User: A tyrosine stands out at one end of a helical patch on cytochrome c from Campylobacterota, and I have a 74-residue minibinder modelled against that patch.

Target: MKKVLLTGVMSLALSVSSLSAYDLKSNMLLLNAELREVQQSFISSDKKGVKDSIQRFAKHANDLLGNQKKFEQMLPKDKQNKSNEAVMSAQIIAHNVQIILDAVENKYNQSGKLRREESQRAYTYIEHACFRCHNIVRDEN

Starting binder: SDELEEARARLKEALGVSPDDAKSEAFDQLFLPERNADDIQAFLEEFNQQSPENKEKFRSRLRRLLRKVVAASS

Predicted starting complex, target first:
Amino acid sequence: MKKVLLTGVMSLALSVSSLSAYDLKSNMLLLNAELREVQQSFISSDKKGVKDSIQRFAKHANDLLGNQKKFEQMLPKDKQNKSNEAVMSAQIIAHNVQIILDAVENKYNQSGKLRREESQRAYTYIEHACFRCHNIVRDEN
Amino acid sequence: SDELEEARARLKEALGVSPDDAKSEAFDQLFLPERNADDIQAFLEEFNQQSPENKEKFRSRLRRLLRKVVAASS
Repeated sequence: MKKVLLTGVMSLALSVSSLSAYDLKSNMLLLNAELREVQQSFISSDKKGVKDSIQRFAKHANDLLGNQKKFEQMLPKDKQNKSNEAVMSAQIIAHNVQIILDAVENKYNQSGKLRREESQRAYTYIEHACFRCHNIVRDEN
Repeated sequence: SDELEEARARLKEALGVSPDDAKSEAFDQLFLPERNADDIQAFLEEFNQQSPENKEKFRSRLRRLLRKVVAASS
């Protein structure tokens, strides 16, 4: 009984740590694919596609990065001090998503050139914020 | 590049992406530029270690994404 309990405890601890690392990597893989979908919609000048894909990306990014304690629990112990970078990235993403949505819907009655330039700049800020999160996951400092 | 294409085929098989439909094409478009063969193998090794429940959870999320991408392309 005691030997079975000890073995079970060690197995659970190892499984939990492995699951947390996998959960982060798998979510980052899906987020990268979702961001690629946004990029493809921009390249094809598909306004409906941009709106739909950026909303999916933004929801997922906020679910993963927007709660500092939740994200911290997915990190290895030696990287948990980087959880505030995830929250900052989530805020940058949310801000620039709104810029893109406002441009797609022509909320401020700006020229097509200005809306395109604002959207492209906002996308680059989102991409940069994602690279910071990606570097946390890859064990590179 | 035969090594990369073989790795991608193994990834699709593990993730439940049929090689002969629109979801396979959408998968390639979303994942094509990001990975070399070593990165794909590293992910597959971790994925294959997951419980059947965790594997199916990821496959379900991926299937939902690919369905939306395919529907948007129609």

How do they meet?

Expert: That tyrosine, target Tyr22, lies against binder Phe43, Phe47 and Gln50. The site continues through a hydrophobic middle at target Leu29, Leu30 and Ala33 to a charged end at Arg36, Glu37 and Arg56. Every structure and effect described here comes from prediction, not measurement.

User: What does V69H do?

Expert: Binder Val69, in helix 4, rests against target Glu37. The substitution is computed to be favorable, and this variant becomes the working design. Histidine keeps the contact and adds a hydrogen bond to Glu37, probably suiting the carboxylate better than a nonpolar group does. Binder Phe31 also gains contact with target Leu30.

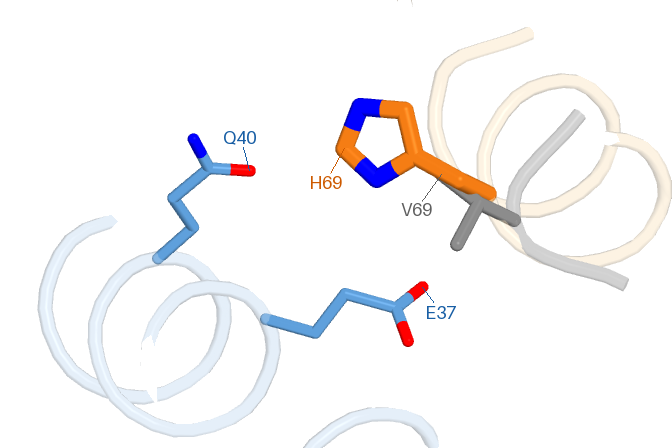
V69H is shown with the old side chain in gray, the new one in orange, and target Glu37 and Gln40 in blue. In every panel, a dashed line is a polar contact in that particular model; the text follows the consensus of the predictions, so the two can differ.

User: And R61V?

Expert: Binder Arg61, in helix 4, hydrogen-bonds to target Asn27 and His60 and lies against target Leu30. Valine is computed to be strongly unfavorable. No reliable binding arrangement emerges, perhaps because valine lacks arginine's reach and charge.

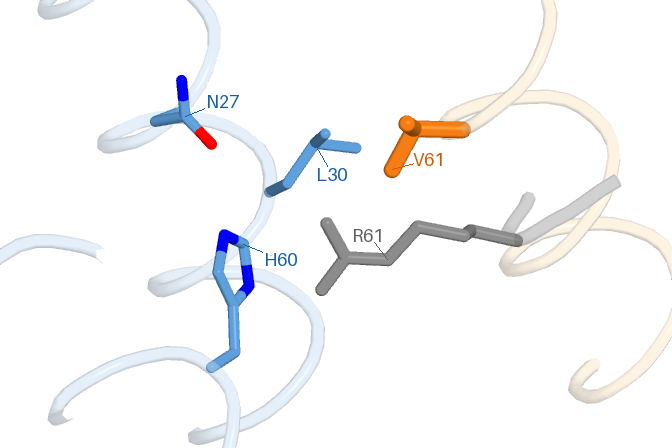
R61V is shown with target Asn27, Leu30 and His60.

User: How about E46F?

Expert: In helix 3, binder Glu46 lies alongside target Lys25 and forms a salt bridge with it. The variant is computed to be highly unfavorable. Its placement is uncertain, and removing the lysine's charge partner is a plausible cause.

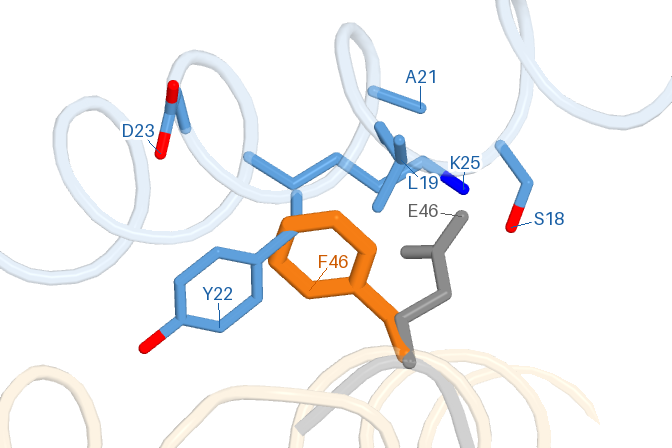
E46F is laid onto the earlier design's pose, near target Ala21, Tyr22, Asp23 and Lys25.

User: What happens with Q50Y?

Expert: Binder Gln50 touches target Tyr22 from the loop after helix 3. Tyrosine here is computed to be unfavorable by a wide margin. The complex cannot be modelled with confidence, possibly because the rigid ring fits poorly beside the target's own.

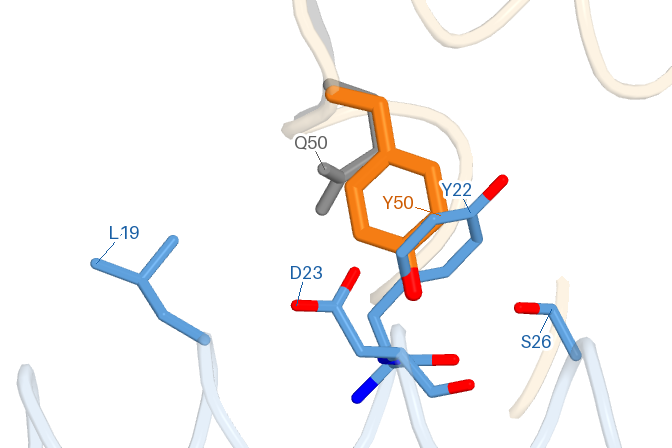
Q50Y is laid onto the earlier design's pose, near target Leu19, Tyr22, Asp23 and Ser26.

User: What about R61K?

Expert: This replaces the binder arginine that reaches target Asn27, Leu30 and His60. The effect is computed to be about neutral, and the working design keeps Arg61. Lysine holds the contact with target Leu30 but loses the hydrogen bonds. Set beside valine, this suggests that length or positive charge matters more than those bonds.

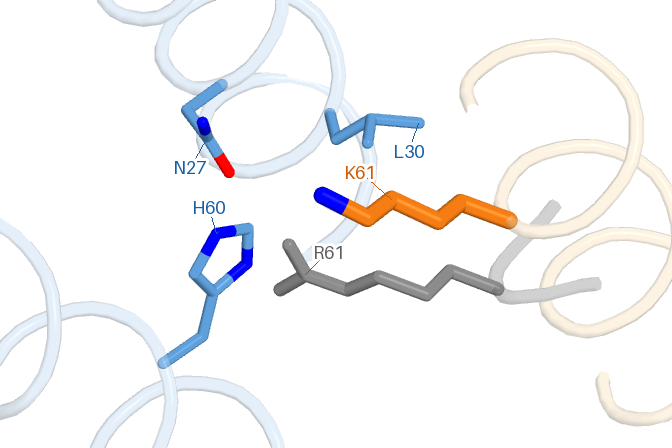
R61K appears beside target Asn27, Leu30 and His60.

User: And Q50R?

Expert: Exchanging binder Gln50, next to target Tyr22, for arginine is computed to be strongly unfavorable. There is no dependable pose to interpret, though the added length or charge may not suit this loop.

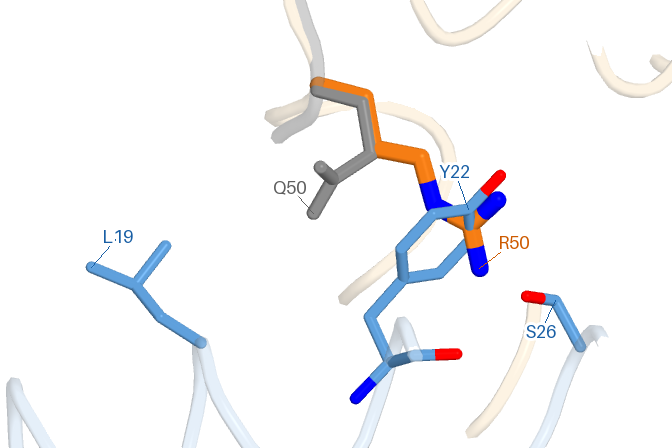
Q50R is overlaid on the earlier design's pose, with target Leu19, Tyr22 and Ser26.

User: How does L30V fare?

Expert: Binder Leu30, in helix 2, nestles against target Ala33, Arg36 and Glu37, and its backbone hydrogen-bonds to that arginine. Valine is computed to be very unfavorable, leaving the binder without a convincing placement. Shorter and branched nearer the backbone, it probably cannot fill leucine's space.

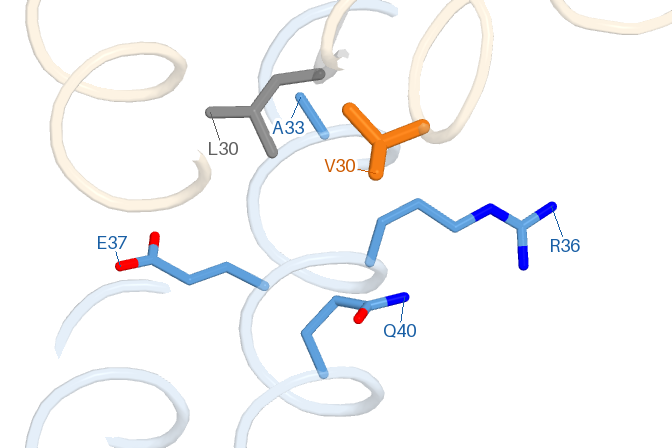
L30V is shown with target Ala33, Arg36, Glu37 and Gln40.

User: What does R35L do?

Expert: Binder Arg35, in a loop, only grazes target Leu29 and Asn32. Leucine is computed to be favorable and joins V69H in the working design. It settles against target Leu29, while binder Glu34 gains contact with target Arg36. A nonpolar side chain likely suits the target's leucine better than a charged one does.

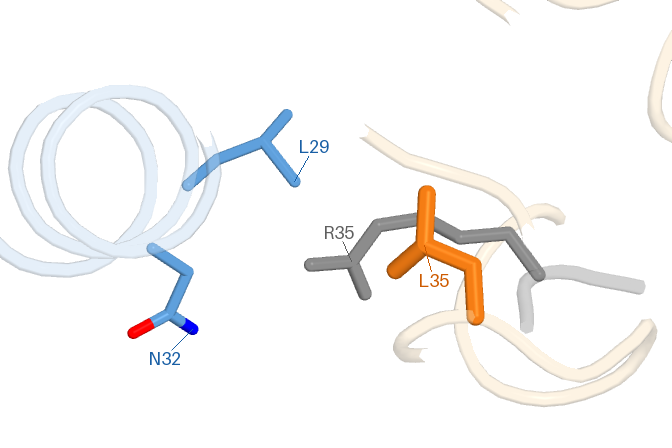
R35L appears beside target Leu29 and Asn32.

User: And L30M?

Expert: Binder Leu30 still spans target Ala33, Arg36 and Glu37. A change to methionine is computed to be strongly unfavorable. Of those contacts, only Ala33 remains. Binder Pro33 and Glu34 also lose target Arg36, and binder His69 loses its hydrogen bond to target Glu37. Since valine and methionine are both nonpolar, leucine's shape seems to be what counts.

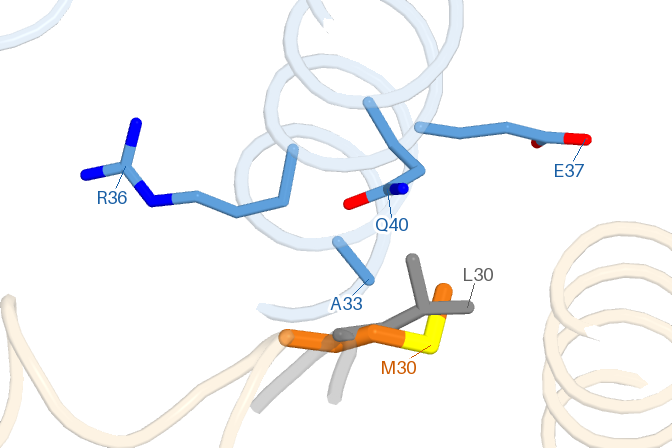
L30M is shown with target Ala33, Arg36, Glu37 and Gln40.

User: What about F47M?

Expert: Binder Phe47, in helix 3, leans on target Tyr22. This variant is computed to be essentially equivalent, so Phe47 stays. Methionine keeps the contact, suggesting that a ring is not required. Elsewhere, binder Phe43 meets target Lys25, binder Leu65 meets target Ala33, and the backbone of binder Asn54 hydrogen-bonds to target Tyr22, all without net benefit.

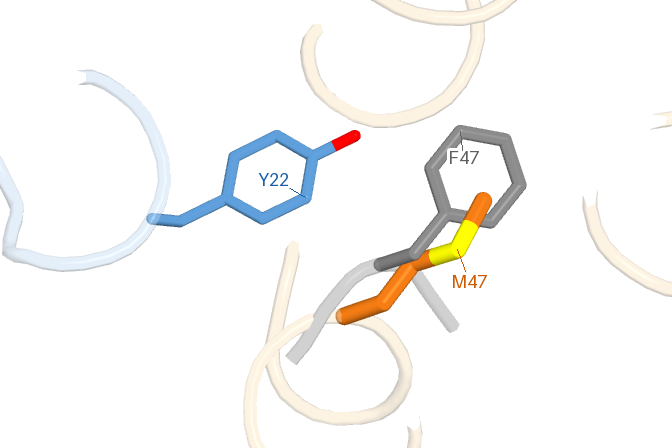
F47M appears beside target Tyr22.

User: How does F43V fare?

Expert: From helix 3, binder Phe43 covers target Tyr22, Ser26 and Leu29. Valine is computed to be highly unfavorable. The prediction gives no trustworthy arrangement, probably because so small a side chain cannot span that surface.

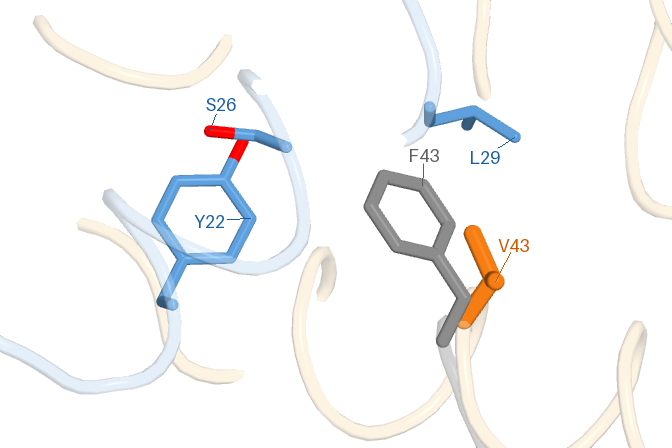
F43V is laid onto the earlier design's pose, with target Tyr22, Ser26 and Leu29.

User: What does Q50Y do now that the binder carries Leu35?

Expert: Binder Gln50 still adjoins target Tyr22. The substitution is again computed to be strongly unfavorable, with the placement unresolved. The added contact at binder Leu35 apparently does not compensate.

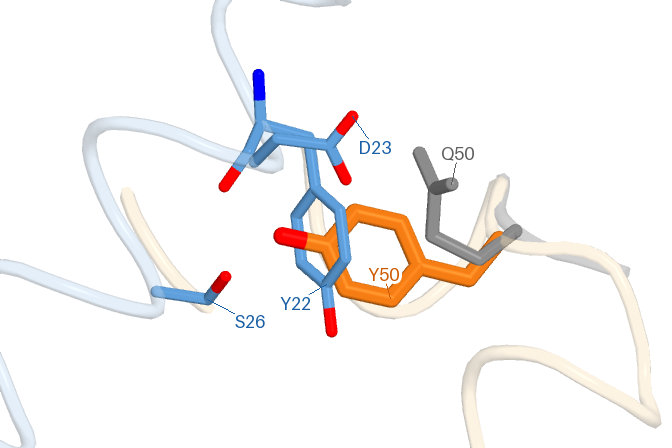
Q50Y is overlaid on the earlier design's pose, with target Tyr22, Asp23 and Ser26.

User: And K68R?

Expert: Binder Lys68, in helix 4, just brushes target Arg56. Arginine is computed to be strongly favorable and enters the working design. It forms a salt bridge with target Glu37 and lies against target Arg56 despite their like charges. Its broad, flat guanidinium group may allow both at once.

Binder His69 gives up its contacts with target Glu37, binder Leu65 shifts from target Glu34 to Ala33, and binder Glu46 gains a hydrogen bond to the backbone of target Tyr22. Some of the benefit may come from this rearrangement.

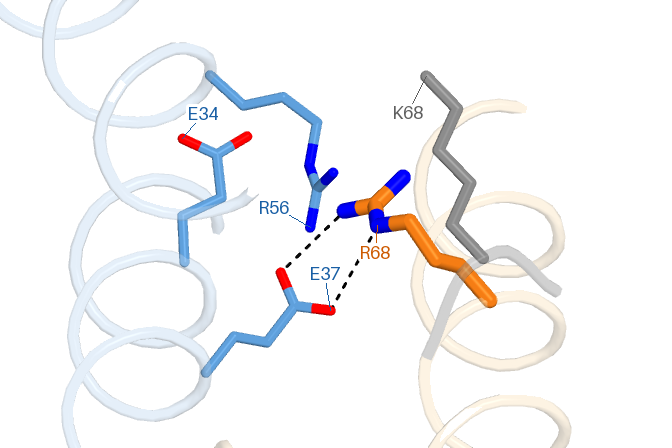
K68R is shown with target Glu34, Glu37 and Arg56.

User: What happens with Q50M?

Expert: Binder Gln50, against target Tyr22, gives way to a nonpolar side chain of similar size. The result is computed to be very unfavorable, and no credible pose is found. Glutamine's neutral amide may matter, although its contacts do not show why.

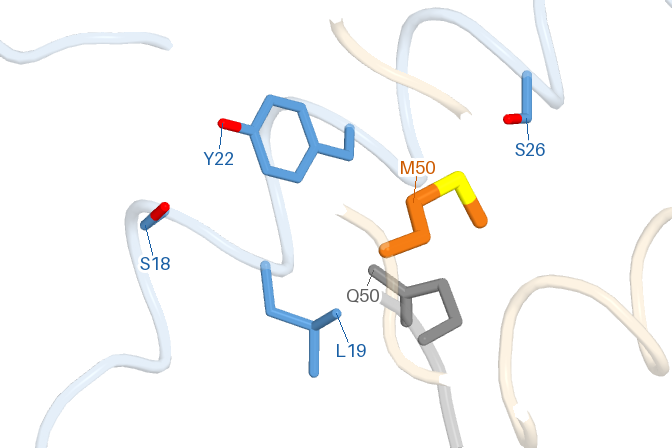
Q50M appears with target Ser18, Leu19, Tyr22 and Ser26.

User: How about F43T?

Expert: This removes the binder ring lying across target Tyr22, Ser26 and Leu29. It is computed to be unfavorable by a large margin. Threonine makes no consistent contact with the target, and binder Glu46 loses its hydrogen bond to the backbone of target Tyr22. As with valine, the side chain is probably too small.

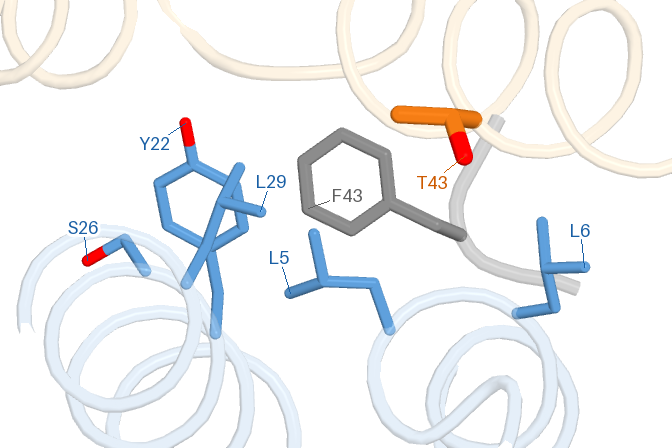
F43T is shown with target residues including Tyr22, Ser26 and Leu29.

User: And Q50Y with Arg68 in the binder?

Expert: Binder Gln50 remains in contact with target Tyr22. Here too, tyrosine is computed to be highly unfavorable and yields no reliable complex. The same result in different backgrounds suggests a problem local to this position.

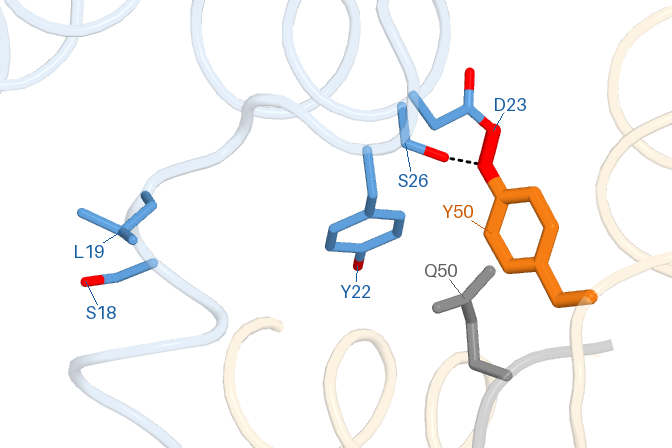
Q50Y appears with target Ser18, Leu19, Tyr22, Asp23 and Ser26.

User: What does F58L do?

Expert: Binder Phe58, in helix 4, sits on target Ser26 and Leu30. Leucine is computed to be unfavorable, so Phe58 stays. Leucine touches the same residues, and the backbone of binder Asn54 gains a hydrogen bond to target Tyr22, but binder Phe43 loses target Ser26. The smaller side chain may fill the space less completely.

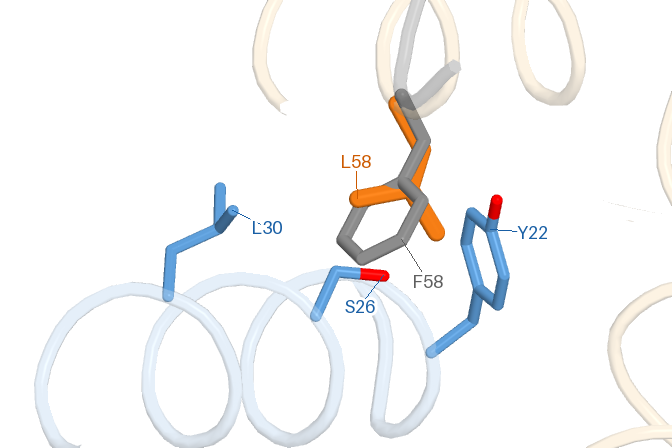
F58L is shown with target Tyr22, Ser26 and Leu30.

User: Which design comes out best overall?

Expert: The R35L/K68R/V69H variant, which is computed to be far more favorable than the start and has a confidently predicted interface. In it, binder His69 hydrogen-bonds to target Gln40, and binder Glu34 forms a salt bridge with target Arg36.

Its sequence: SDELEEARARLKEALGVSPDDAKSEAFDQLFLPELNADDIQAFLEEFNQQSPENKEKFRSRLRRLLRRHVAASS

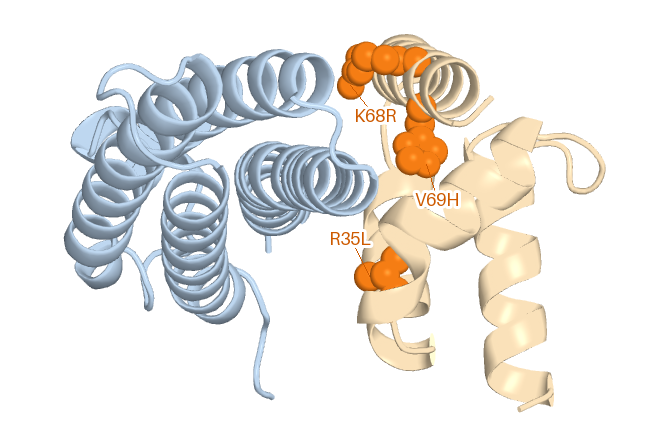
The whole complex is shown with the target in pale blue, the binder in pale orange, and the R35L/K68R/V69H side chains as orange spheres.

User: So what does this target want from a binder?

Expert: Around target Tyr22, the predictions favor a large ring at binder position 43, glutamine at 50, and either phenylalanine or methionine at 47, with binder Glu46 pairing with target Lys25.

Across the hydrophobic middle, they favor leucine at binder positions 30 and 35, phenylalanine at 58, and a long, positive side chain at 61. Binder Phe31 and Leu65 also cover this stretch, though no variant tests them. At the charged end, they favor arginine at binder position 68 to pair with target Glu37, and histidine at 69 as a hydrogen-bonding partner.

The binder changes they argue against are small, branched side chains at 30, 43 or 61, phenylalanine in place of the acid at 46, and tyrosine, arginine or methionine at 50. Even L30M and F58L, which keep the nonpolar character, are computed to be unfavorable, so this surface appears to need matching shape as well as matching chemistry.